The target is a family N-acetyltransferase from a Deltaproteobacteria bacterium.

Target sequence: MGTSRAWNAPAFPFERVDIRDGELELRPLLAADACTLFRLIDSDRARLGRWLPWVEETRTERDSARFIADATEERRRRRSLVLAICIEGAIVGTAGLHYVEWFDRSAELGYWIASGAEGRGYVTRAARAVIGFAFGTVGLHRIVVRCAVGNERSCRVAERLGLRREGLLREAHYVGGRFLDQHLYAVLRHEFVA

Starting nanobody, numbered sequentially along the chain: QVQLVESGGGLVQAGGSLRLSCAASGSIFRITEKGWYRQAPGKERELVAAIIGYDIIDYADSVKGRFTISRDNAKNTVYLQMNSLKPEDTAVYYCNFGKLVRPGGRSYYVDYWGKGTPVTVSS

Here is the predicted structure of the unmutated complex.
């Protein structure tokens, strides 16, 4: 076939994302969330910081405000999407798409949740909704998750979502003075069941 | 290194038109975002229009229907056709190229900016 079909550009509504699933809501972070977000991170610093290098750089409410401002700008520019995971109106974590590759139509999915909200399936539900949005609304083709081998909770989320483990990235992530191995998980648009 | 040179700005009466050009040179392979931003005196820089990836185009609400972004890949040039200009469109207009890079498997964007071209719309 000599005729290439035009890749249809998706409508790109990062600015207006509001995904609801019962008591769970995913919405963009707002400037007013800075204090709440900082307190959530700061109260869980040791646990989050084992796997997430940005935790060490989050030292004051102003750091969280700057993160939200940067995330807002990246969302406006269609580069990344960071959503608050809200349970009955209270922020318990974030989930999102990092550094969308528009030529390949791919992105990396990231997520974290506070310890007080663990074990209730919230991260898996949030991640599923983000993947569904990425494939259905945004029109991406491939979503990846990279998680440290020792971060069993994060790896189980990827596995419960049915992502394929495509490999091991040796010493690919520097956190807390150590180089961590990561599993690489991925899912393709045609493989995903919402 | 990418270098961007804007041209086509100037003084125009309200209701008039201008066409801005942004010529790019340097390492321009697979630039993910190509666009125009503007900054009016005392205001923050804001998006005007961008081409993202192959064919996604985003316009600020304030310019939809009046401005058209386009490109000529052979000339590595991006254009902004500005019709039905209003005094509120007065600003310095900046060309921006954003490139997604993946050193060591970590992704981030590198932004390149032109020096800007002033546009003044008189009433």
């Amino acid at each position: 076939m000599g005729t290439s079909r035009a890749w249809n550009a998706p409508a790109f509504p990062f600015e207006r994302v509001d995904i609801r699933d019962g008591e769970l809501e995913l919405r963009p972070l707002l400037a007013a969330d800075a204090c709440t977000l900082f307190r959530l991170i700061d109260s869980d610093r040791a646990r989050l910081g084992r796997w997430l290098p940005w935790v060490e750089e989050t030292r004051t409410e102003r750091d969280s405000a700057r993160f939200i401002a940067d995330a807002t700008e990246e969302r406006r520019r269609r580069r990344s999407l960071v959503l608050a995971i809200c349970i009955e109106g209270a922020i318990v974590g974030t989930a999102g798409l990092h550094y969308v590759e528009w030529f390949d139509r791919s992105a990396e999915l990231g997520y974290w949740i506070a310890s007080g909200a663990e074990g209730r399936g919230y991260v898996t539900r949030a991640a599923r909704a983000v993947i569904g949005f990425a494939f259905g609304t945004v029109g991406l083709h491939r979503i990846v998750v990279r998680c440290a081998v020792g971060n069993e909770r994060s790896c189980r989320v990827a596995e419960r979502l049915g992502l394929r483990r495509e490999g091991l990235l040796r010493e690919a992530h520097y956190v807390g003075g150590r180089f961590l191995d990561q599993h690489l998980y991925a899912v393709l648009r045609h493989e995903f069941v919402a | 290194q990418v270098q961007l040179v804007e041209s086509g700005g100037g003084l125009v009466q309200a209701g008039g038109s201008l066409r801005l050009s942004c010529a790019a040179s340097g390492s321009i392979f697979r630039i993910t975002e190509k666009g125009w931003y503007r900054q009016a005196p005392g205001k923050e820089r804001e998006l005007v229009a961008a081409i993202i990836g192959y064919d996604i185009i985003d316009y600020a609400d304030s310019v939809k229907g009046r401005f058209t972004i386009s490109r000529d890949n052979a000339k590595n040039t991006v254009y902004l056709q500005m019709n039905s200009l209003k005094p509120e469109d007065t600003a310095v207009y900046y060309c921006n190229f954003g490139k997604l890079v993946r050193p060591g498997g970590r992704s981030y964007y590198v932004d390149y900016w032109g020096k800007g071209t002033p546009v003044t719309v008189s009433s």

All structures and outcomes here are computed: each verdict comes from a prediction of the complex, and none from an experiment.

## Mutant 1: D58S/D111F

Applied to the starting nanobody, the first template, D58S/D111F gives a large predicted loss. In the template, CDR2 residue D58 forms a salt bridge with target R78, while D111 in CDR3 pairs with target R77 and R79. The mutant cannot be placed reliably on the target. Removing negative charge opposite this run of arginines is a likely cause, though the cost cannot be divided between the mutations.

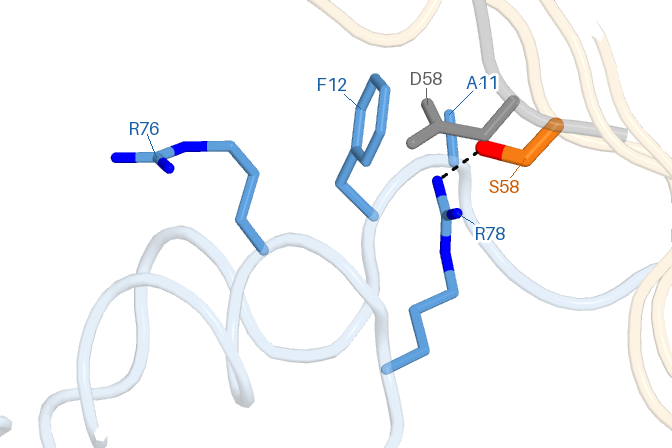
D58S near target R76 and R78, with the old side chain in gray, the new one in orange and target residues in blue. Dashes in these pictures mark polar contacts in a single prediction; the text counts only contacts that most of the models share.

## Mutant 2: Y109G

Y109G is strongly disfavored by the calculation. The tyrosine, in CDR3, lies against target R79 and hydrogen-bonds to the backbone of target V100. Glycine offers neither ring nor hydroxyl and makes the loop more flexible. This mutation alone leaves the complex without a well-defined arrangement.

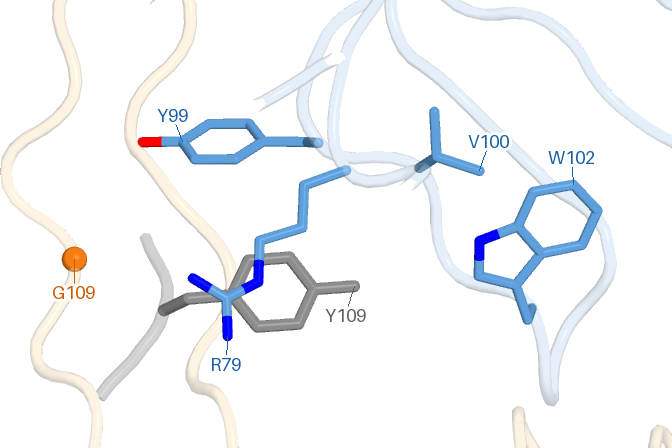
Y109G with target R79, Y99, V100 and W102.

## Mutant 3: S107D/Y109I

With S107D/Y109I, the modelled interface deteriorates sharply, and no dependable binding mode emerges. Aspartate puts a charge where CDR3 residue S107 rests on target Y99, near the acidic target residue E101. Isoleucine keeps a hydrophobic side chain at binder position 109 but cannot reproduce the tyrosine's hydrogen bond. Either could be responsible.

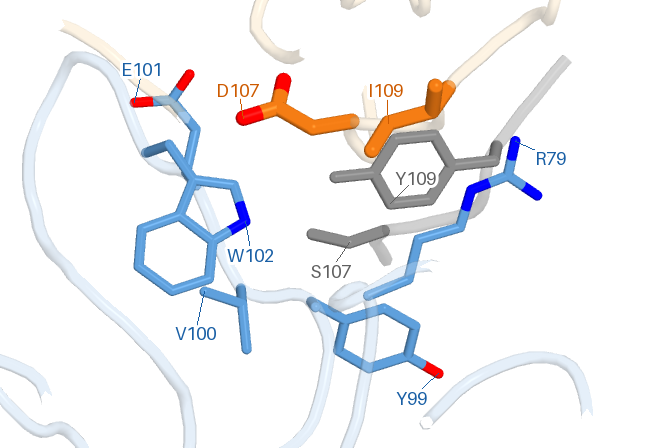
S107D/Y109I with target R79, Y99, V100 and E101.

## Mutant 4: Y109S

Predicted binding is greatly reduced by Y109S, and the nanobody's placement again becomes uncertain. Serine has a hydroxyl, but is probably too short to reach the backbone of target V100 or cover target R79. Together, the substitutions at 109 suggest that the site needs tyrosine's combination of a broad ring and a distant polar tip.

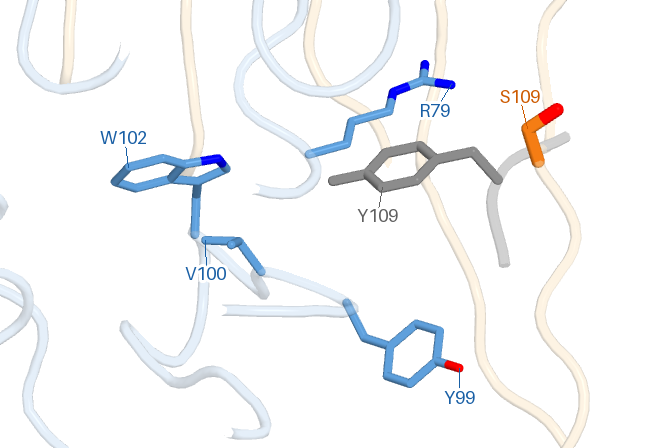
Y109S beside target R79, V100 and W102.

## Mutant 5: G53I/L100R

G53I/L100R leaves predicted binding essentially unchanged, and the template stays. In CDR2, G53 only grazes target W102 and F103, whereas isoleucine packs against W102. In CDR3, arginine keeps L100's contact with target E101 and adds a salt bridge to it.

The nanobody also shifts: its T32 moves from target W102 to F103, and its framework Y37 leaves target R77 to hydrogen-bond with R76. The new contacts may simply offset those given up.

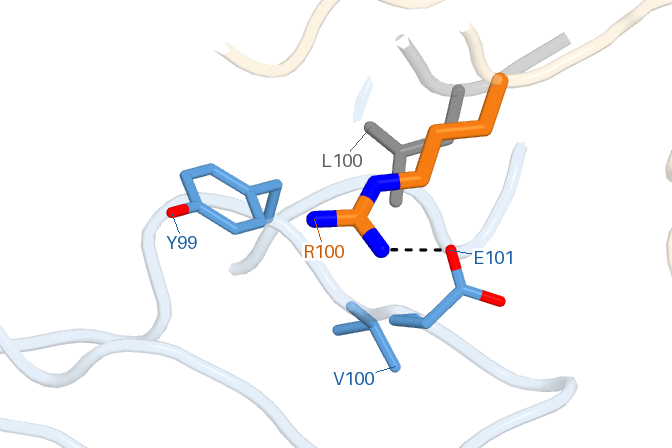
L100R with target Y99, V100 and E101.

## Mutant 6: T32I/G105S

T32I/G105S is favored by the calculation and becomes the template. CDR1 residue T32 touches target W102, while isoleucine lies against target E101 and F103 instead. Replacing a hydroxyl with hydrocarbon plausibly suits this partly aromatic surface. In CDR3, S105 preserves the backbone hydrogen bond that glycine makes to target R146. The visible change is at position 32, but neither mutation is tested alone.

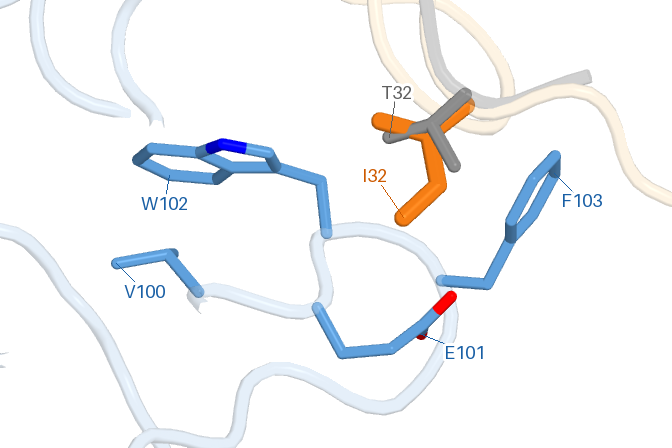
T32I with target E101, W102 and F103.

## Mutant 7: E33P/Y108D

E33P/Y108D is expected to hurt badly. In the new template, CDR1 residue E33 forms salt bridges with target R77, R78 and R79, while CDR3 residue Y108 only brushes target Y99. Proline removes the charge and constrains the backbone, and the mutant finds no convincing position on the target. E33P is the likelier culprit, although Y108D could also disturb CDR3.

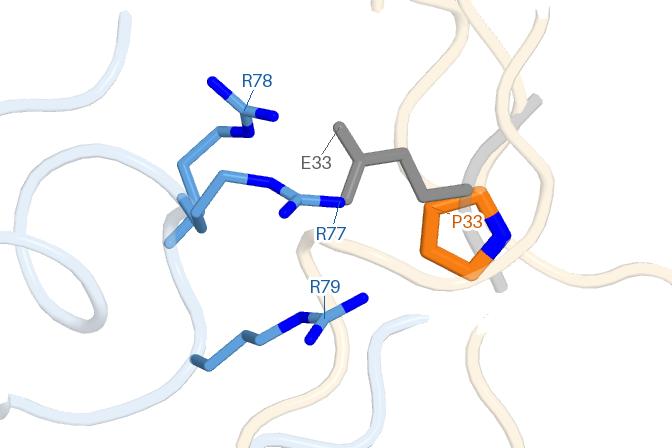
E33P, laid onto the template's pose, with target R77, R78 and R79.

## Mutant 8: D58F/L100I

A large predicted loss follows D58F/L100I, with no trustworthy model of the complex. Binder D58 now touches target F12 as well as pairing with R78, and binder L100 contacts target Y99 and E101. Phenylalanine might suit F12, but it forfeits the salt bridge. Isoleucine branches closer to the backbone than leucine and may add a packing problem of its own.

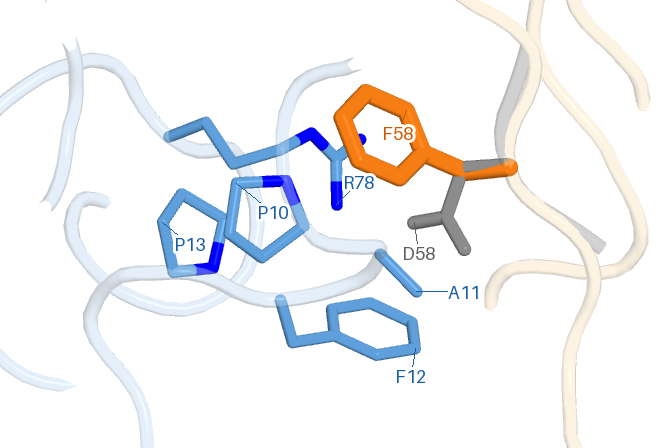
D58F with target P10, F12 and R78.

## Mutant 9: R30I

The modelled interface deteriorates with R30I. This CDR1 arginine forms salt bridges with target E101 and D104 and lies against target F103, whereas isoleucine keeps no lasting contact with the target. A hydrophobic side chain alone appears insufficient here: arginine's length and positive tip let it meet both the ring and the acids around it.

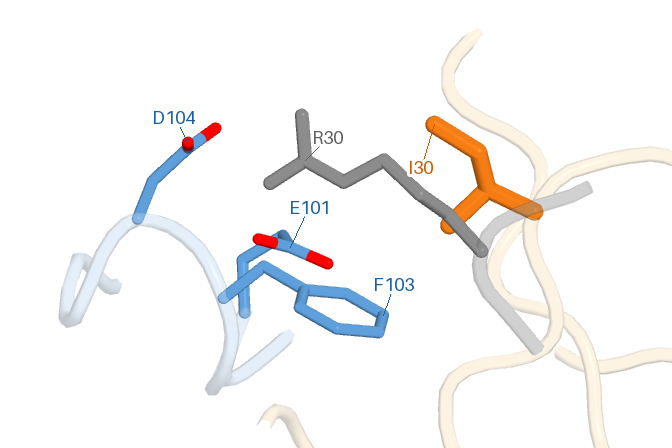
R30I with target E101, F103 and D104.

## Mutant 10: Y108N/D111V

The calculation strongly disfavors Y108N/D111V and yields no secure placement. Binder Y108 has little direct contact to lose, but valine at 111 cannot replace the aspartate's salt bridges to target R77 and R79. As in mutant 1, the loss accompanies removal of this acid, though a second mutation again clouds the attribution.

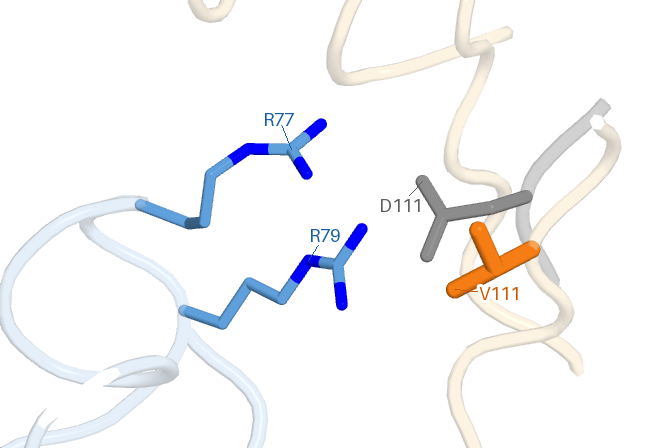
D111V with target R77 and R79.

## Mutant 11: I52P/S107D

I52P/S107D greatly reduces predicted binding and leaves the binding mode unresolved. CDR2 residue I52 nestles against target F12, R78 and W102. Proline would shrink that contact and could distort the backbone. S107D once more puts a charge beside target Y99, and since it never appears alone, its share is unknown.

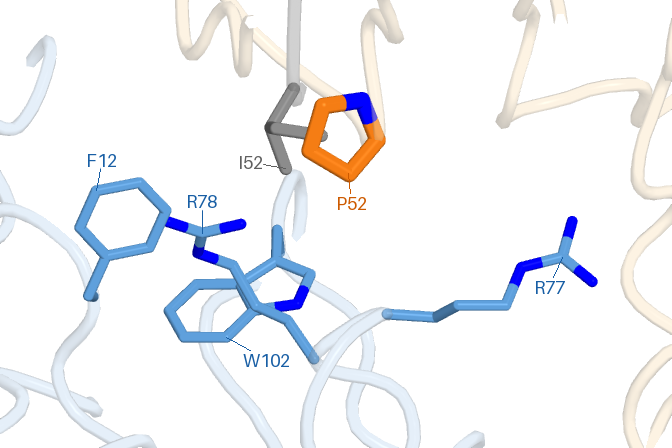
I52P with target F12, R77, R78 and W102.

## Mutant 12: Y54I

Y54I brings a predicted loss. Both the CDR2 tyrosine and its replacement pack against target F103, so the contacts do not explain the difference. A flat aromatic ring may simply fit this surface better than a short, branched side chain.

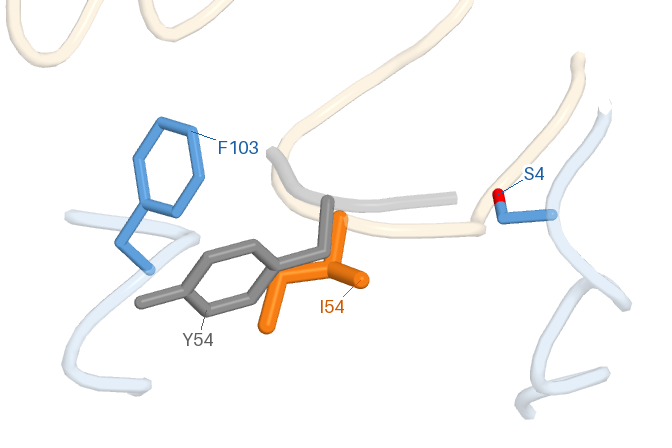
Y54I with target S4 and F103.

## Mutant 13: E33A/I56L

E33A/I56L is expected to hurt. Alanine at binder position 33 loses steady contact with the target, including the salt bridges to R77, R78 and R79. In CDR2, I56 touches target W7, F12 and W102, while leucine retains only W102. Both mutations thin the interface, and either may contribute. The decline is milder than with E33P/Y108D, so losing this acid need not by itself undo the complex.

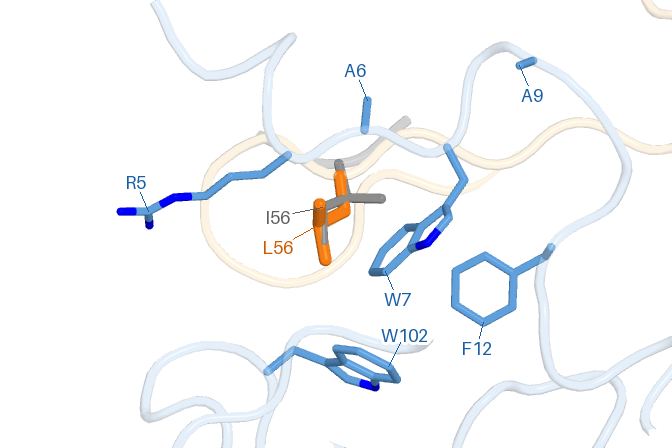
I56L with target W7, F12 and W102.

## Mutant 14: N96S/S107T

For N96S/S107T, the modelled interface deteriorates severely, and the nanobody has no reliable position. N96, at the base of CDR3, hydrogen-bonds to target R77, which the shorter serine may not reach. Threonine adds a methyl group where binder S107 meets target Y99. Both changes are chemically modest, suggesting a tight geometric requirement at one or both sites.

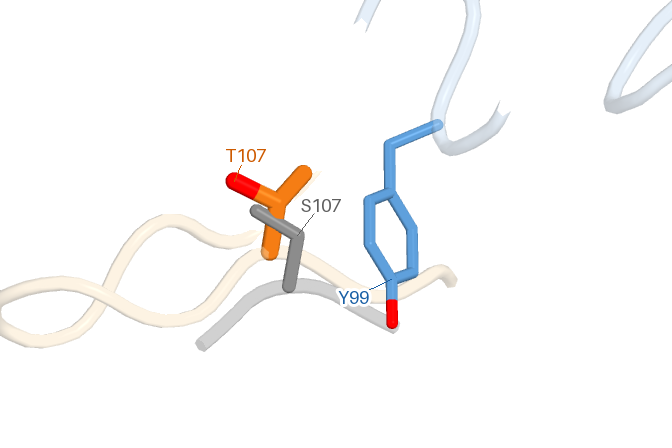
S107T beside target Y99.

## Mutant 15: R30K/D111Y

R30K/D111Y is heavily disfavored by the calculation, with no credible arrangement of the partners. Lysine keeps the binder's positive charge opposite target E101 and D104, though it lacks arginine's flat, hydrogen-bonding head. Tyrosine removes the acid facing target R77 and R79. Because R30I gives up the charge entirely at a smaller cost, suspicion falls mainly on D111Y.

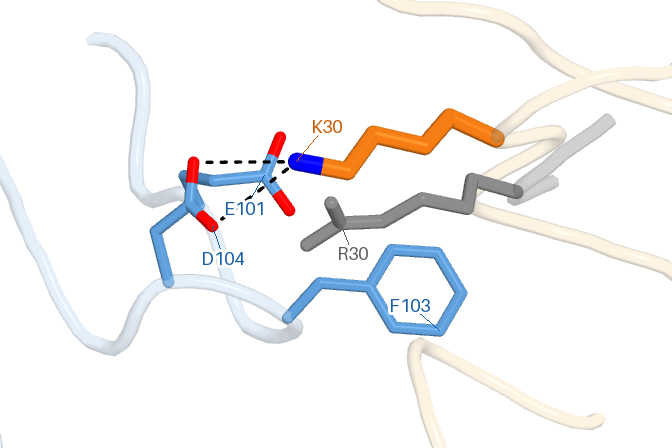
R30K with target E101, F103 and D104.

## Mutant 16: G53V/D55E

Predicted binding is improved by G53V/D55E, which replaces mutant 6 as the template. Where binder G53 scarcely reaches the target, valine packs against R78 and W102. Neighboring CDR2 position 55 makes no persistent contact as either acid.

The nanobody shifts as well. Its Y37 exchanges target R77 for R76, its I52 gains target R77, and its Y54 gains target W102. Meanwhile, binder R30 loses target D104 and binder I32 loses target E101. Filling the space at 53 is a plausible source of the gain, but it is not isolated, and isoleucine there gives no net benefit alongside L100R.

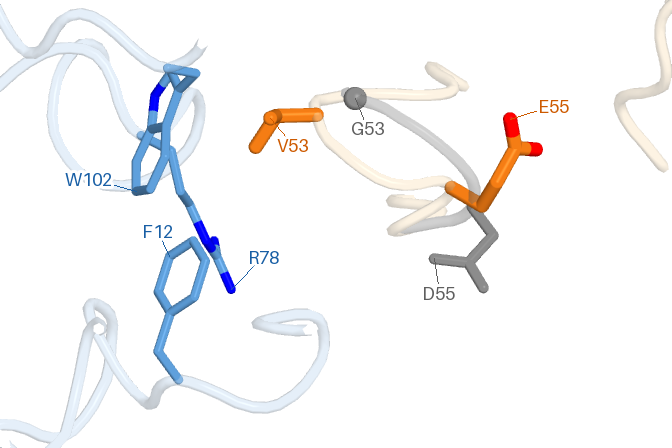
G53V/D55E, with the old binder laid onto the new pose, near target F12, R78 and W102.

## Mutant 17: Y54F

With Y54F the modelled interface improves, and this mutant becomes the template. In the shifted complex, binder Y54 contacts target W7 and W102 and hydrogen-bonds to the W102 backbone. Phenylalanine gives up that bond and W7, packing against target W102 and F103, while binder I32 also gains contact with W102. Read alongside Y54I, this suggests that the ring matters and that it settles better among the target's aromatics without the hydroxyl.

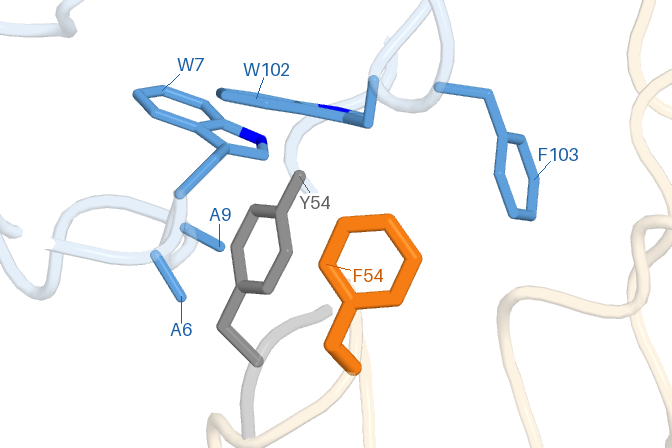
Y54F with target W7, W102 and F103.

## Mutant 18: D58N/L100Y

D58N/L100Y produces a large predicted loss and is not kept. Binder D58 now forms a salt bridge with target R76, which asparagine reduces to a neutral hydrogen bond. Tyrosine at binder position 100 retains leucine's packing against target E101 and F103 and adds hydrogen bonds to the backbone of target V100 and W102.

Elsewhere, binder R30 regains target D104, but binder I32 loses target W102 and binder S107 loses its hydrogen bond to target E101. The missing charge, rearrangement around the larger ring, or both may outweigh the added bonds.

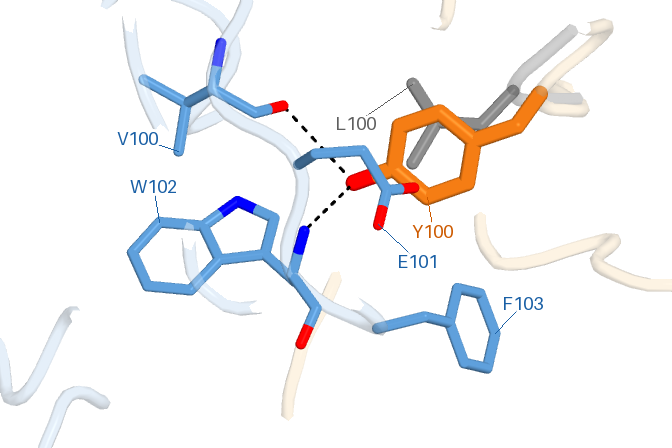
L100Y with target V100, E101, W102 and F103.

## What the predictions favor

The best design is mutant 17, carrying T32I/G53V/Y54F/D55E/G105S. Its complex is confidently modelled, and its predicted binding is greatly improved over the start.

Final sequence: QVQLVESGGGLVQAGGSLRLSCAASGSIFRIIEKGWYRQAPGKERELVAAIIVFEIIDYADSVKGRFTISRDNAKNTVYLQMNSLKPEDTAVYYCNFGKLVRPGSRSYYVDYWGKGTPVTVSS

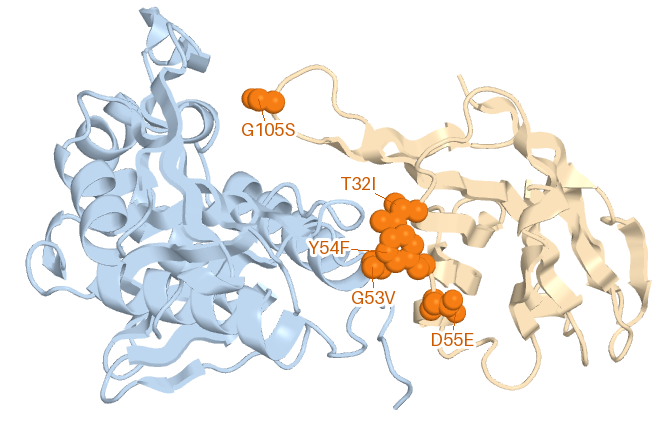
The final complex, with the target in pale blue, the nanobody in pale orange and the side chains that differ from the start as orange spheres.

Opposite the target's arginines from R76 to R79, the predictions favor acids. Binder E33 and D111 pair with R77 and R79, and binder D58 with R76, supported by hydrogen bonds from binder Y37 and N96. Every mutant that removes one of these acids fares worse, although each carries a second mutation.

The target's loop from Y99 to D104 calls for mixed chemistry. Its W102 and F103 favor hydrophobic partners, supplied by binder I32, V53 and F54, with the clearest evidence for a plain aromatic ring at 54. Its acidic residues favor arginine, at binder position 30 and, untested by mutation, at 102. Binder Y109 links target R79 to this loop, and no replacement tried is tolerated.

The predictions argue against neutralizing the salt-bridge partners, shrinking Y109 or replacing the ring at 54 with a branched chain. With less certainty, they also discourage proline at binder positions 33 and 52 and changes to N96 or S107. Added hydrogen bonds and salt bridges do not guarantee a gain: the favored mutants keep the core charge pairs and adjust the hydrophobic packing beside them.